Engineer: The target is a DUF1830 domain-containing protein from Synechococcaceae, possibly just one domain of it. Its site is a stretch of strands and adjoining loops, faced by a 74-residue minibinder.

Target sequence: MTTGTCLYRNTSNQIVILRCIGPETFFQEKVVFPFEDWLFRCPPRSRVDIWTHGLTGAEQLDSINAEDLLLPAEVVPPGGG

Starting binder: SNNLSKPTIEFNRALTRAAAEMFMEQNGLSRGELKKVRKNRSAVLRLYRKKIGIPIEKSIFSELFEIVIEELAQ

Predicted complex (target, then binder):
């Protein structure tokens, strides 16, 4: 499966949870604190659901395509291969 | 109500995992040392309350904490 490197930045003052759901049961989950970034790898055809804590519990803020978060290869930090 | 939706349970589990991981990082603990993490549930809960702050019932935290320990062991 082809993978790409994505960058998500939480631009809000709320804690969010990202859930990256991809083909072949690919799944990753991350708590992203206010104004922090998450650098991650996933299949580009993955969906990223963004959740926060609402008045009565978890609320989905957005659902975006991982392709919209892709970094160009030259920007990706050398991380082990 | 005391009935948490599945998305809220999953949200709280992810927050609980983040607190456990912060505790491990602060104490230099690896996944090979999860017995030490399990023995320090109260310290993890204090860290959760300090750094995350989203309200959670102690009983729910305890249940999710055990699930998180099992997840980290995999």
């Amino acid at each position: 499966m082809t993978t790409g490197t994505c960058l998500y930045r939480n631009t809000s003052n709320q804690i969010v949870i990202l859930r990256c759901i991809g083909p072949e049961t690919f799944f990753q989950e991350k708590v992203v604190f206010p104004f922090e970034d998450w650098l991650f790898r996933c299949p580009p055809r993955s969906r990223v659901d963004i959740w926060t804590h609402g008045l009565t519990g978890a609320e989905q803020l957005d659902s975006i395509n991982a392709e919209d978060l892709l970094l160009p290869a030259e920007v990706v930090p050398p991380g082990g291969g | 109500s005391n009935n948490l939706s599945k998305p809220t349970i999953e949200f709280n589990r992810a927050l609980t995992r983040a607190a456990a991981e912060m505790f491990m990082e602060q104490n230099g603990l690896s996944r090979g040392e999860l017995k030490k993490v399990r023995k320090n549930r109260s310290a993890v809960l204090r860290l959760y309350r300090k750094k995350i702050g989203i309200p959670i019932e102690k009983s729910i935290f305890s249940e999710l904490f055990e699930i998180v320990i099992e997840e980290l062991a995999q």

Analyst: Every structure and binding effect we discuss is a computed prediction, not a measurement. The binder meets the site mainly through its first helix, with further contacts from a loop.

Engineer: In that loop, binder Ile52 rests against target Ile15 and Phe33. What does leucine in place of Ile52 do?

Analyst: Predicted affinity decreases sharply, and no reliable pose emerges. Leucine is equally large but branches differently, so shape probably matters here.

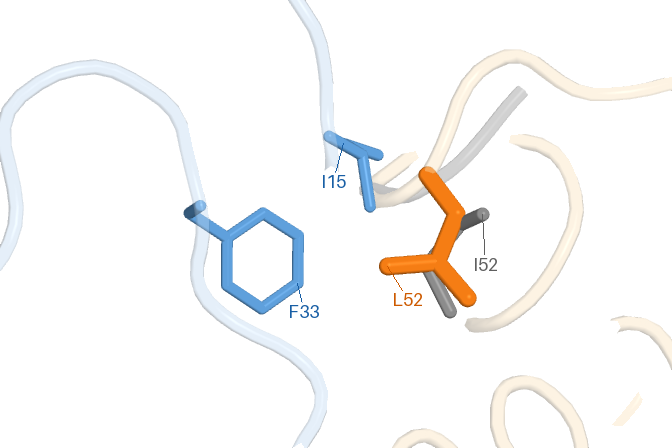
Leucine in place of Ile52, overlaid on the earlier pose, with the old side chain gray, the new one orange, and target Ile15 and Phe33 blue. These views use one predicted model apiece and draw its polar contacts as dashes; the text goes by what most predictions agree on, which may be fewer bonds.

Engineer: Binder Ala18 touches target Val31, and binder Ile54 touches target His53. What about glutamine in place of Ala18 with valine in place of Ile54?

Analyst: That variant is predicted to bind far worse, and its placement is uncertain. Glutamine may crowd a nonpolar contact, or valine may fall short of His53; the effects cannot be separated.

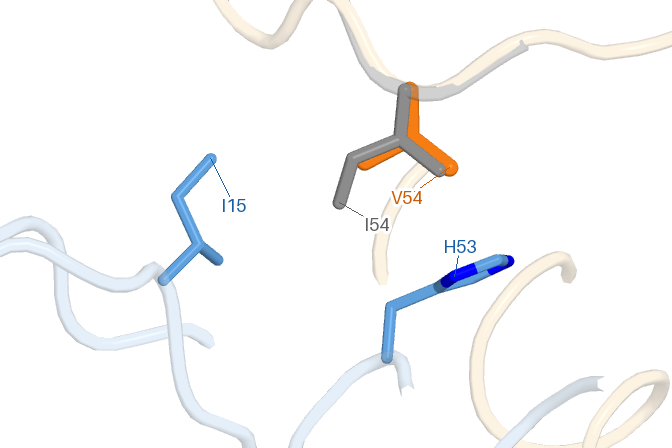
Valine in place of Ile54, overlaid on the earlier pose near target Ile15 and His53.

Engineer: And arginine in place of Lys51, which grazes target Phe33 from the binder's second helix?

Analyst: Predicted affinity is essentially unchanged, so lysine stays. Arginine also just brushes Phe33, as seems reasonable for another long, positive side chain at the rim.

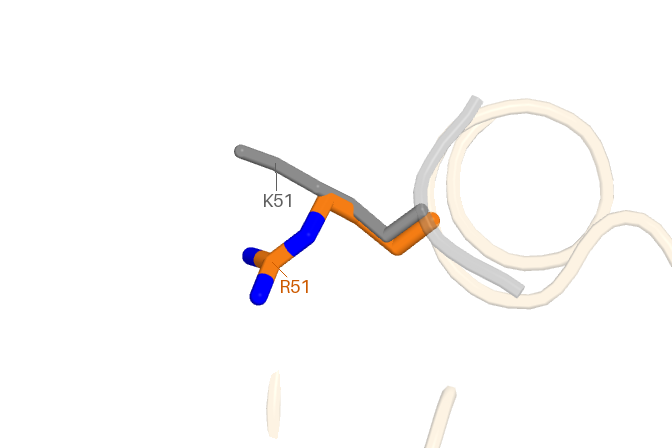
Arginine in place of Lys51, with no target residue close enough to draw.

Engineer: Binder Phe11 nestles among target Ile17, Trp51, Thr52, His53 and Ala58. Binder Arg13 forms a salt bridge with target Glu29, near the like-charged target Arg19. Suppose we have tryptophan in place of Phe11 and tyrosine in place of Arg13?

Analyst: The pair is predicted to destabilize the complex severely, leaving no dependable pose. The larger ring may not fit, and tyrosine cannot keep the salt bridge. Either could be responsible.

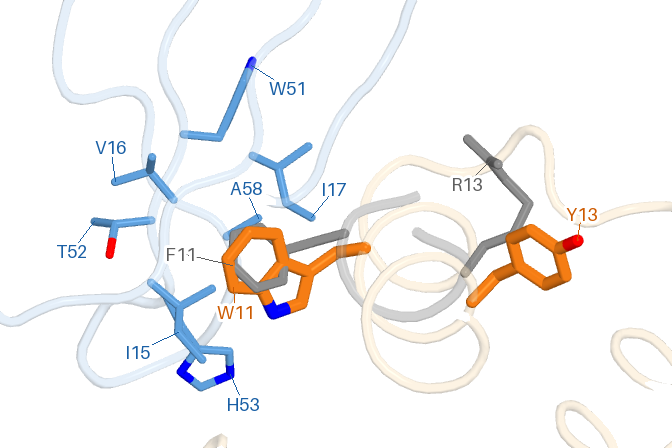
Tryptophan in place of Phe11 and tyrosine in place of Arg13, with target residues including Ile17, Trp51 and His53.

Engineer: Binder Glu10 makes a salt bridge with target Arg19. How does arginine in place of Glu10 fare?

Analyst: The predicted effect is strongly negative. The new arginine lies against Arg19, likely turning attraction into repulsion. Binder Ala14 also loses touch with target Glu29, and binder Leu15 with target Ile17.

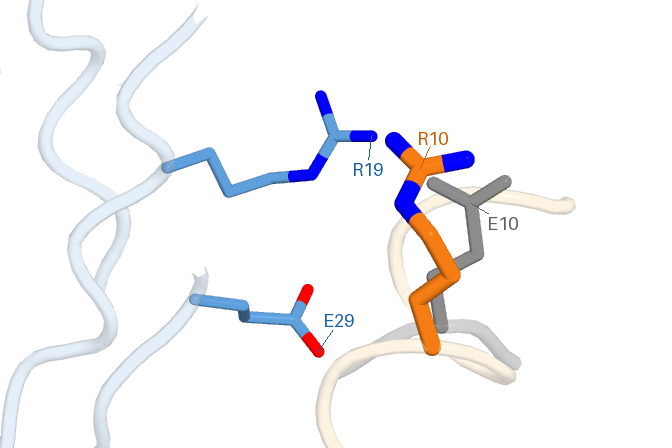
Arginine in place of Glu10, beside target Arg19 and Glu29.

Engineer: Back to the binder's ring beside target Trp51 and its bridge to target Glu29: what about serine in place of both Phe11 and Arg13?

Analyst: This is predicted to diminish binding greatly. No trustworthy pose results, plausibly because small, neutral serines supply neither the broad packing nor the charge pairing.

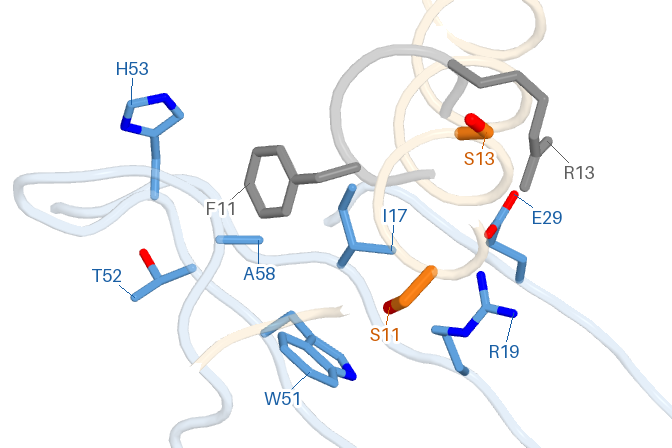
Serine in place of Phe11 and Arg13, overlaid on the earlier pose, with target residues including Ile17, Glu29 and Trp51.

Engineer: Binder Ala14 sits against target Ile17 and Glu29, and binder Met22 against target Phe33. What follows from leucine in place of Ala14 and phenylalanine in place of Met22?

Analyst: A large decrease in predicted affinity, with no clear docking position. I suspect leucine holds the helix away from the strands, though the rigid ring at 22 could also interfere.

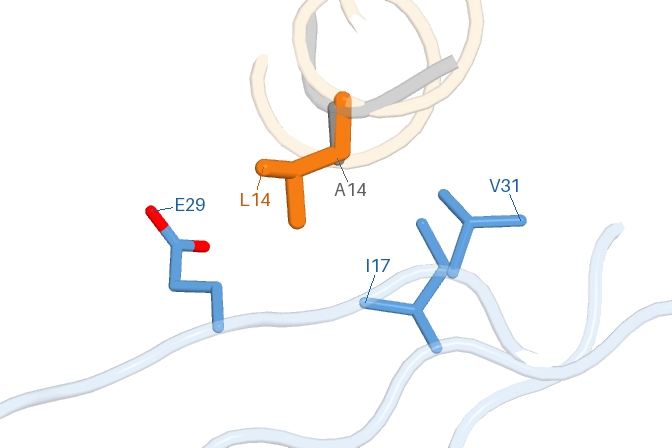
Leucine in place of Ala14, near target Ile17, Glu29 and Val31.

Engineer: Asn12, on the binder's first helix, has no lasting target contact. What does histidine in place of Asn12 do?

Analyst: It is predicted to boost binding, and this variant becomes the running best. His12 hydrogen-bonds to target His53, while binder Glu10 trades its salt bridge with target Arg19 for a backbone hydrogen bond. The histidine ring may suit the surroundings of His53 better than asparagine does.

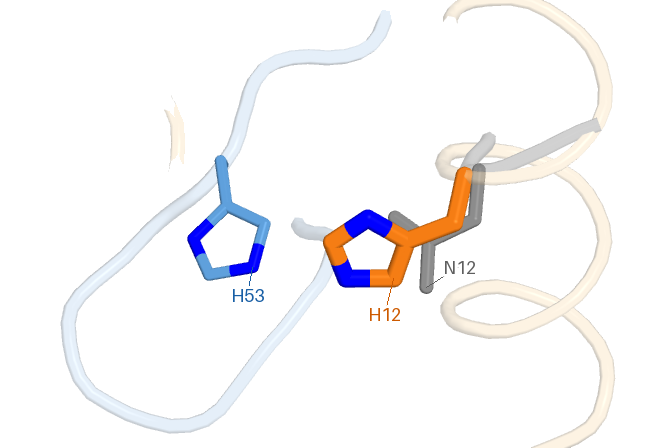
Histidine in place of Asn12, beside target His53.

Engineer: Binder Leu15 leans on target Ile17 and Val31. With His12 carried forward, what about phenylalanine in place of Leu15?

Analyst: The variant is predicted to bind much worse and cannot be placed with confidence. An aromatic ring is probably too bulky against these branched side chains.

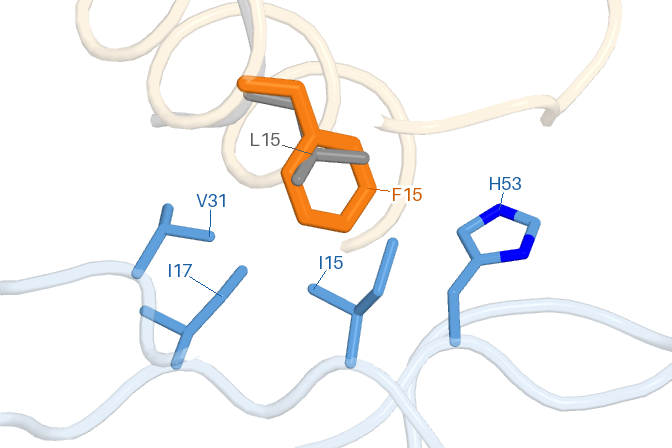
Phenylalanine in place of Leu15, among target Ile15, Ile17, Val31 and His53.

Engineer: What about glutamate in place of His12, the binder's hydrogen-bond partner for target His53?

Analyst: Predicted affinity decreases steeply, so His12 stays. Glutamate also hydrogen-bonds to His53, meaning that bond alone cannot explain histidine's advantage. The negative charge may be costly here, but the contacts leave it unsettled.

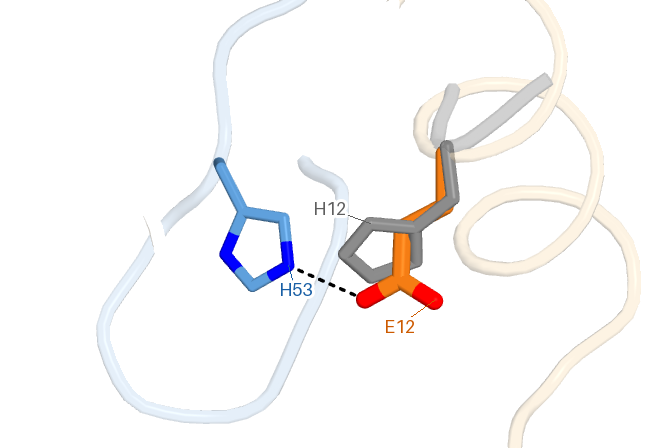
Glutamate in place of His12, beside target His53.

Engineer: Now take asparagine in place of His12, next to target His53, together with phenylalanine in place of Leu15, over target Ile17 and Val31.

Analyst: Together they are predicted to destabilize the complex greatly. Asn12 has no steady partner, and although Phe15 keeps leucine's neighbors, the pose shifts. Binder Phe11 reaches target Arg19, and binder Ala18 target Phe33. Meanwhile binder Pro7 leaves target Trp51, and binder Thr8 loses both target Gly57 and its hydrogen bond to the backbone of target Ala58. The added bulk may lever the start of the helix away.

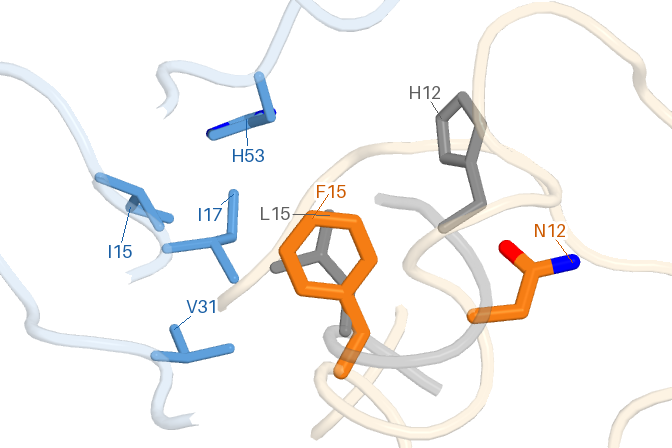
Asparagine in place of His12 and phenylalanine in place of Leu15, with target Ile15, Ile17, Val31 and His53.

Engineer: Neither Ala19 nor Gln26 on the binder's first helix consistently touches the target. What happens with valine in place of Ala19 and glutamate in place of Gln26?

Analyst: The predicted effect is positive, and both join His12 in the running best. Neither new residue makes a steady target contact, so the contacts do not explain the gain, and neither substitution can take sole credit.

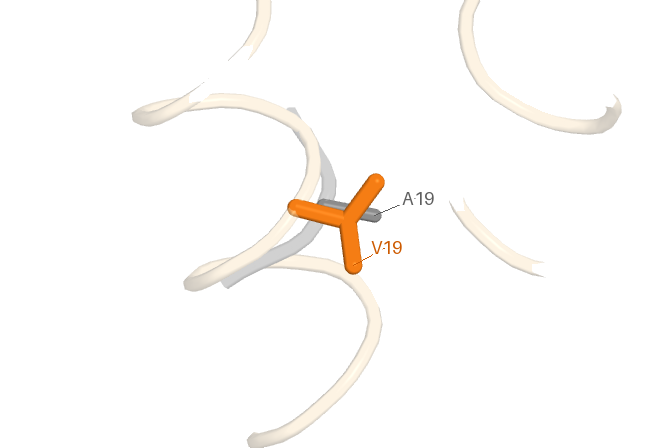
Valine in place of Ala19, with no target residue near enough to show.

Engineer: How about lysine in place of Ala14, where the binder meets target Ile17 and Glu29?

Analyst: It is predicted to diminish binding drastically, and no convincing pose remains. Although lysine could in principle pair with Glu29, there seems to be room for little more than alanine's methyl group.

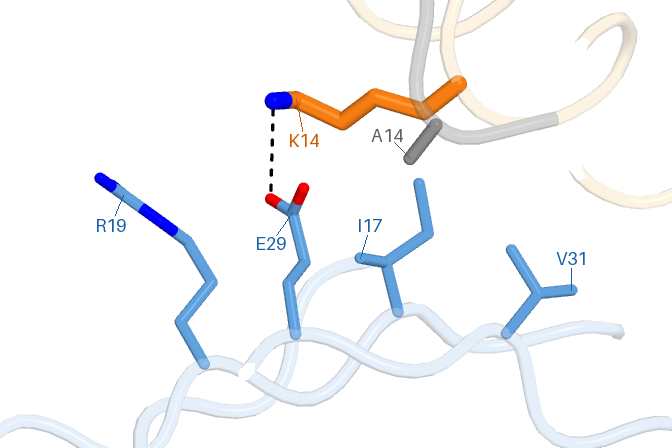
Lysine in place of Ala14, among target Ile17, Arg19, Glu29 and Val31.

Engineer: In the running best, Glu10 has its backbone hydrogen bond with target Arg19, and His12 now only skims target His53. What of leucine in place of Glu10 and phenylalanine in place of His12?

Analyst: That variant is predicted to bind worse. Phe12 presses against His53, but Leu10 hardly reaches Arg19, and binder Arg13 moves away from Arg19 and loses its salt bridge to target Glu29. The lost polar contacts may outweigh the added packing.

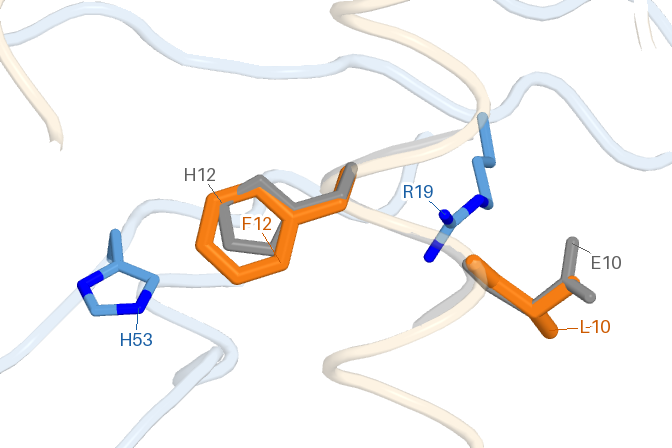
Leucine in place of Glu10 and phenylalanine in place of His12, with target Arg19 and His53.

Engineer: Consider tryptophan in place of Phe11, in the patch around target Trp51, with glutamate in place of Ala14, against target Ile17 and Glu29.

Analyst: The predicted effect is heavily negative, with the binder's position unresolved. Glutamate could crowd the strands and repel Glu29, and tryptophan could overfill its patch, but neither is isolated here.

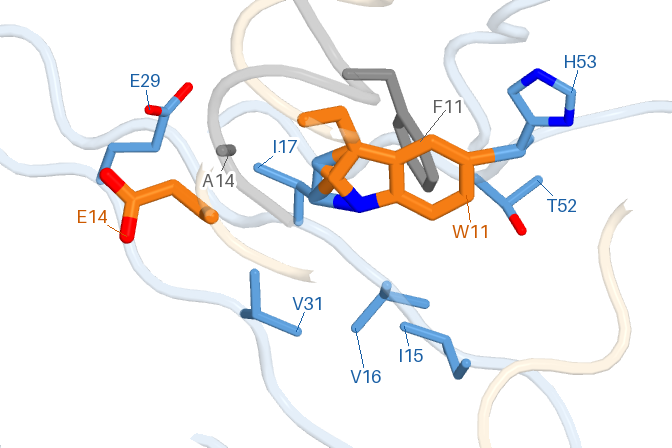
Tryptophan in place of Phe11 and glutamate in place of Ala14, with target residues including Ile17, Glu29 and His53.

Engineer: With Val19 and Glu26 present, binder Leu15 still contacts target Ile17 and Val31. What does phenylalanine in place of Leu15 do in this setting?

Analyst: Predicted affinity again decreases greatly. The ring keeps both neighbors, but binder Pro7 parts from target Trp51, and hydrogen bonds vanish between binder Thr8 and target Ala58 and between binder Glu10 and target Arg19. Accommodating the ring apparently costs contacts earlier in the helix.

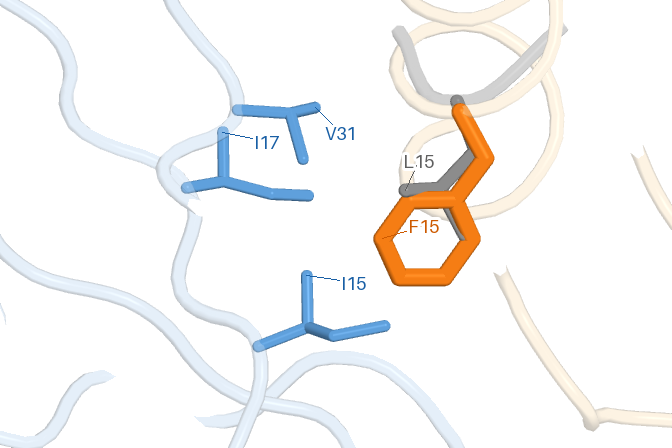
Phenylalanine in place of Leu15, against target Ile17 and Val31.

Engineer: Which design comes out best overall?

Analyst: The one with histidine in place of Asn12, valine in place of Ala19 and glutamate in place of Gln26. It is predicted to bind far better than the start, with a confidently modelled interface.

Its sequence: SNNLSKPTIEFHRALTRAVAEMFMEENGLSRGELKKVRKNRSAVLRLYRKKIGIPIEKSIFSELFEIVIEELAQ

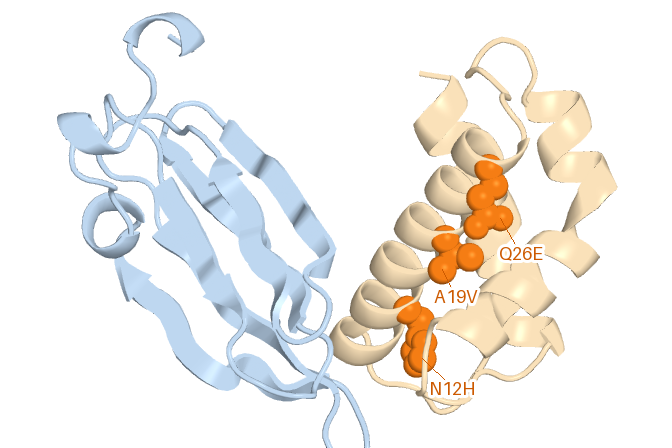
The whole final complex, with the target pale blue, the binder pale orange and the substituted side chains as orange spheres.

Engineer: So what does this target want from a binder?

Analyst: The predictions favor a closely fitting, mostly nonpolar helix face. On the binder, that means phenylalanine at 11 between target Ile17, Trp51 and His53, a small alanine at 14, and leucine at 15 over target Ile17 and Val31. Binder Pro7 and Thr8 hold one end, while Ala18, Met22 and the loop's Ile52 cover target Val31, Phe33 and Ile15. Around that face, the favored binder keeps Glu10 near target Arg19, Arg13 paired with target Glu29, and His12 and Ile54 by target His53. Its Val19 and Glu26 are favored as a pair, for unclear reasons.

The predictions argue against arginine at binder position 10, glutamate at 12, long side chains at 14, phenylalanine at 15 and leucine at 52. Enlarging or shrinking Phe11 also looks unfavorable, though that evidence comes only from paired substitutions.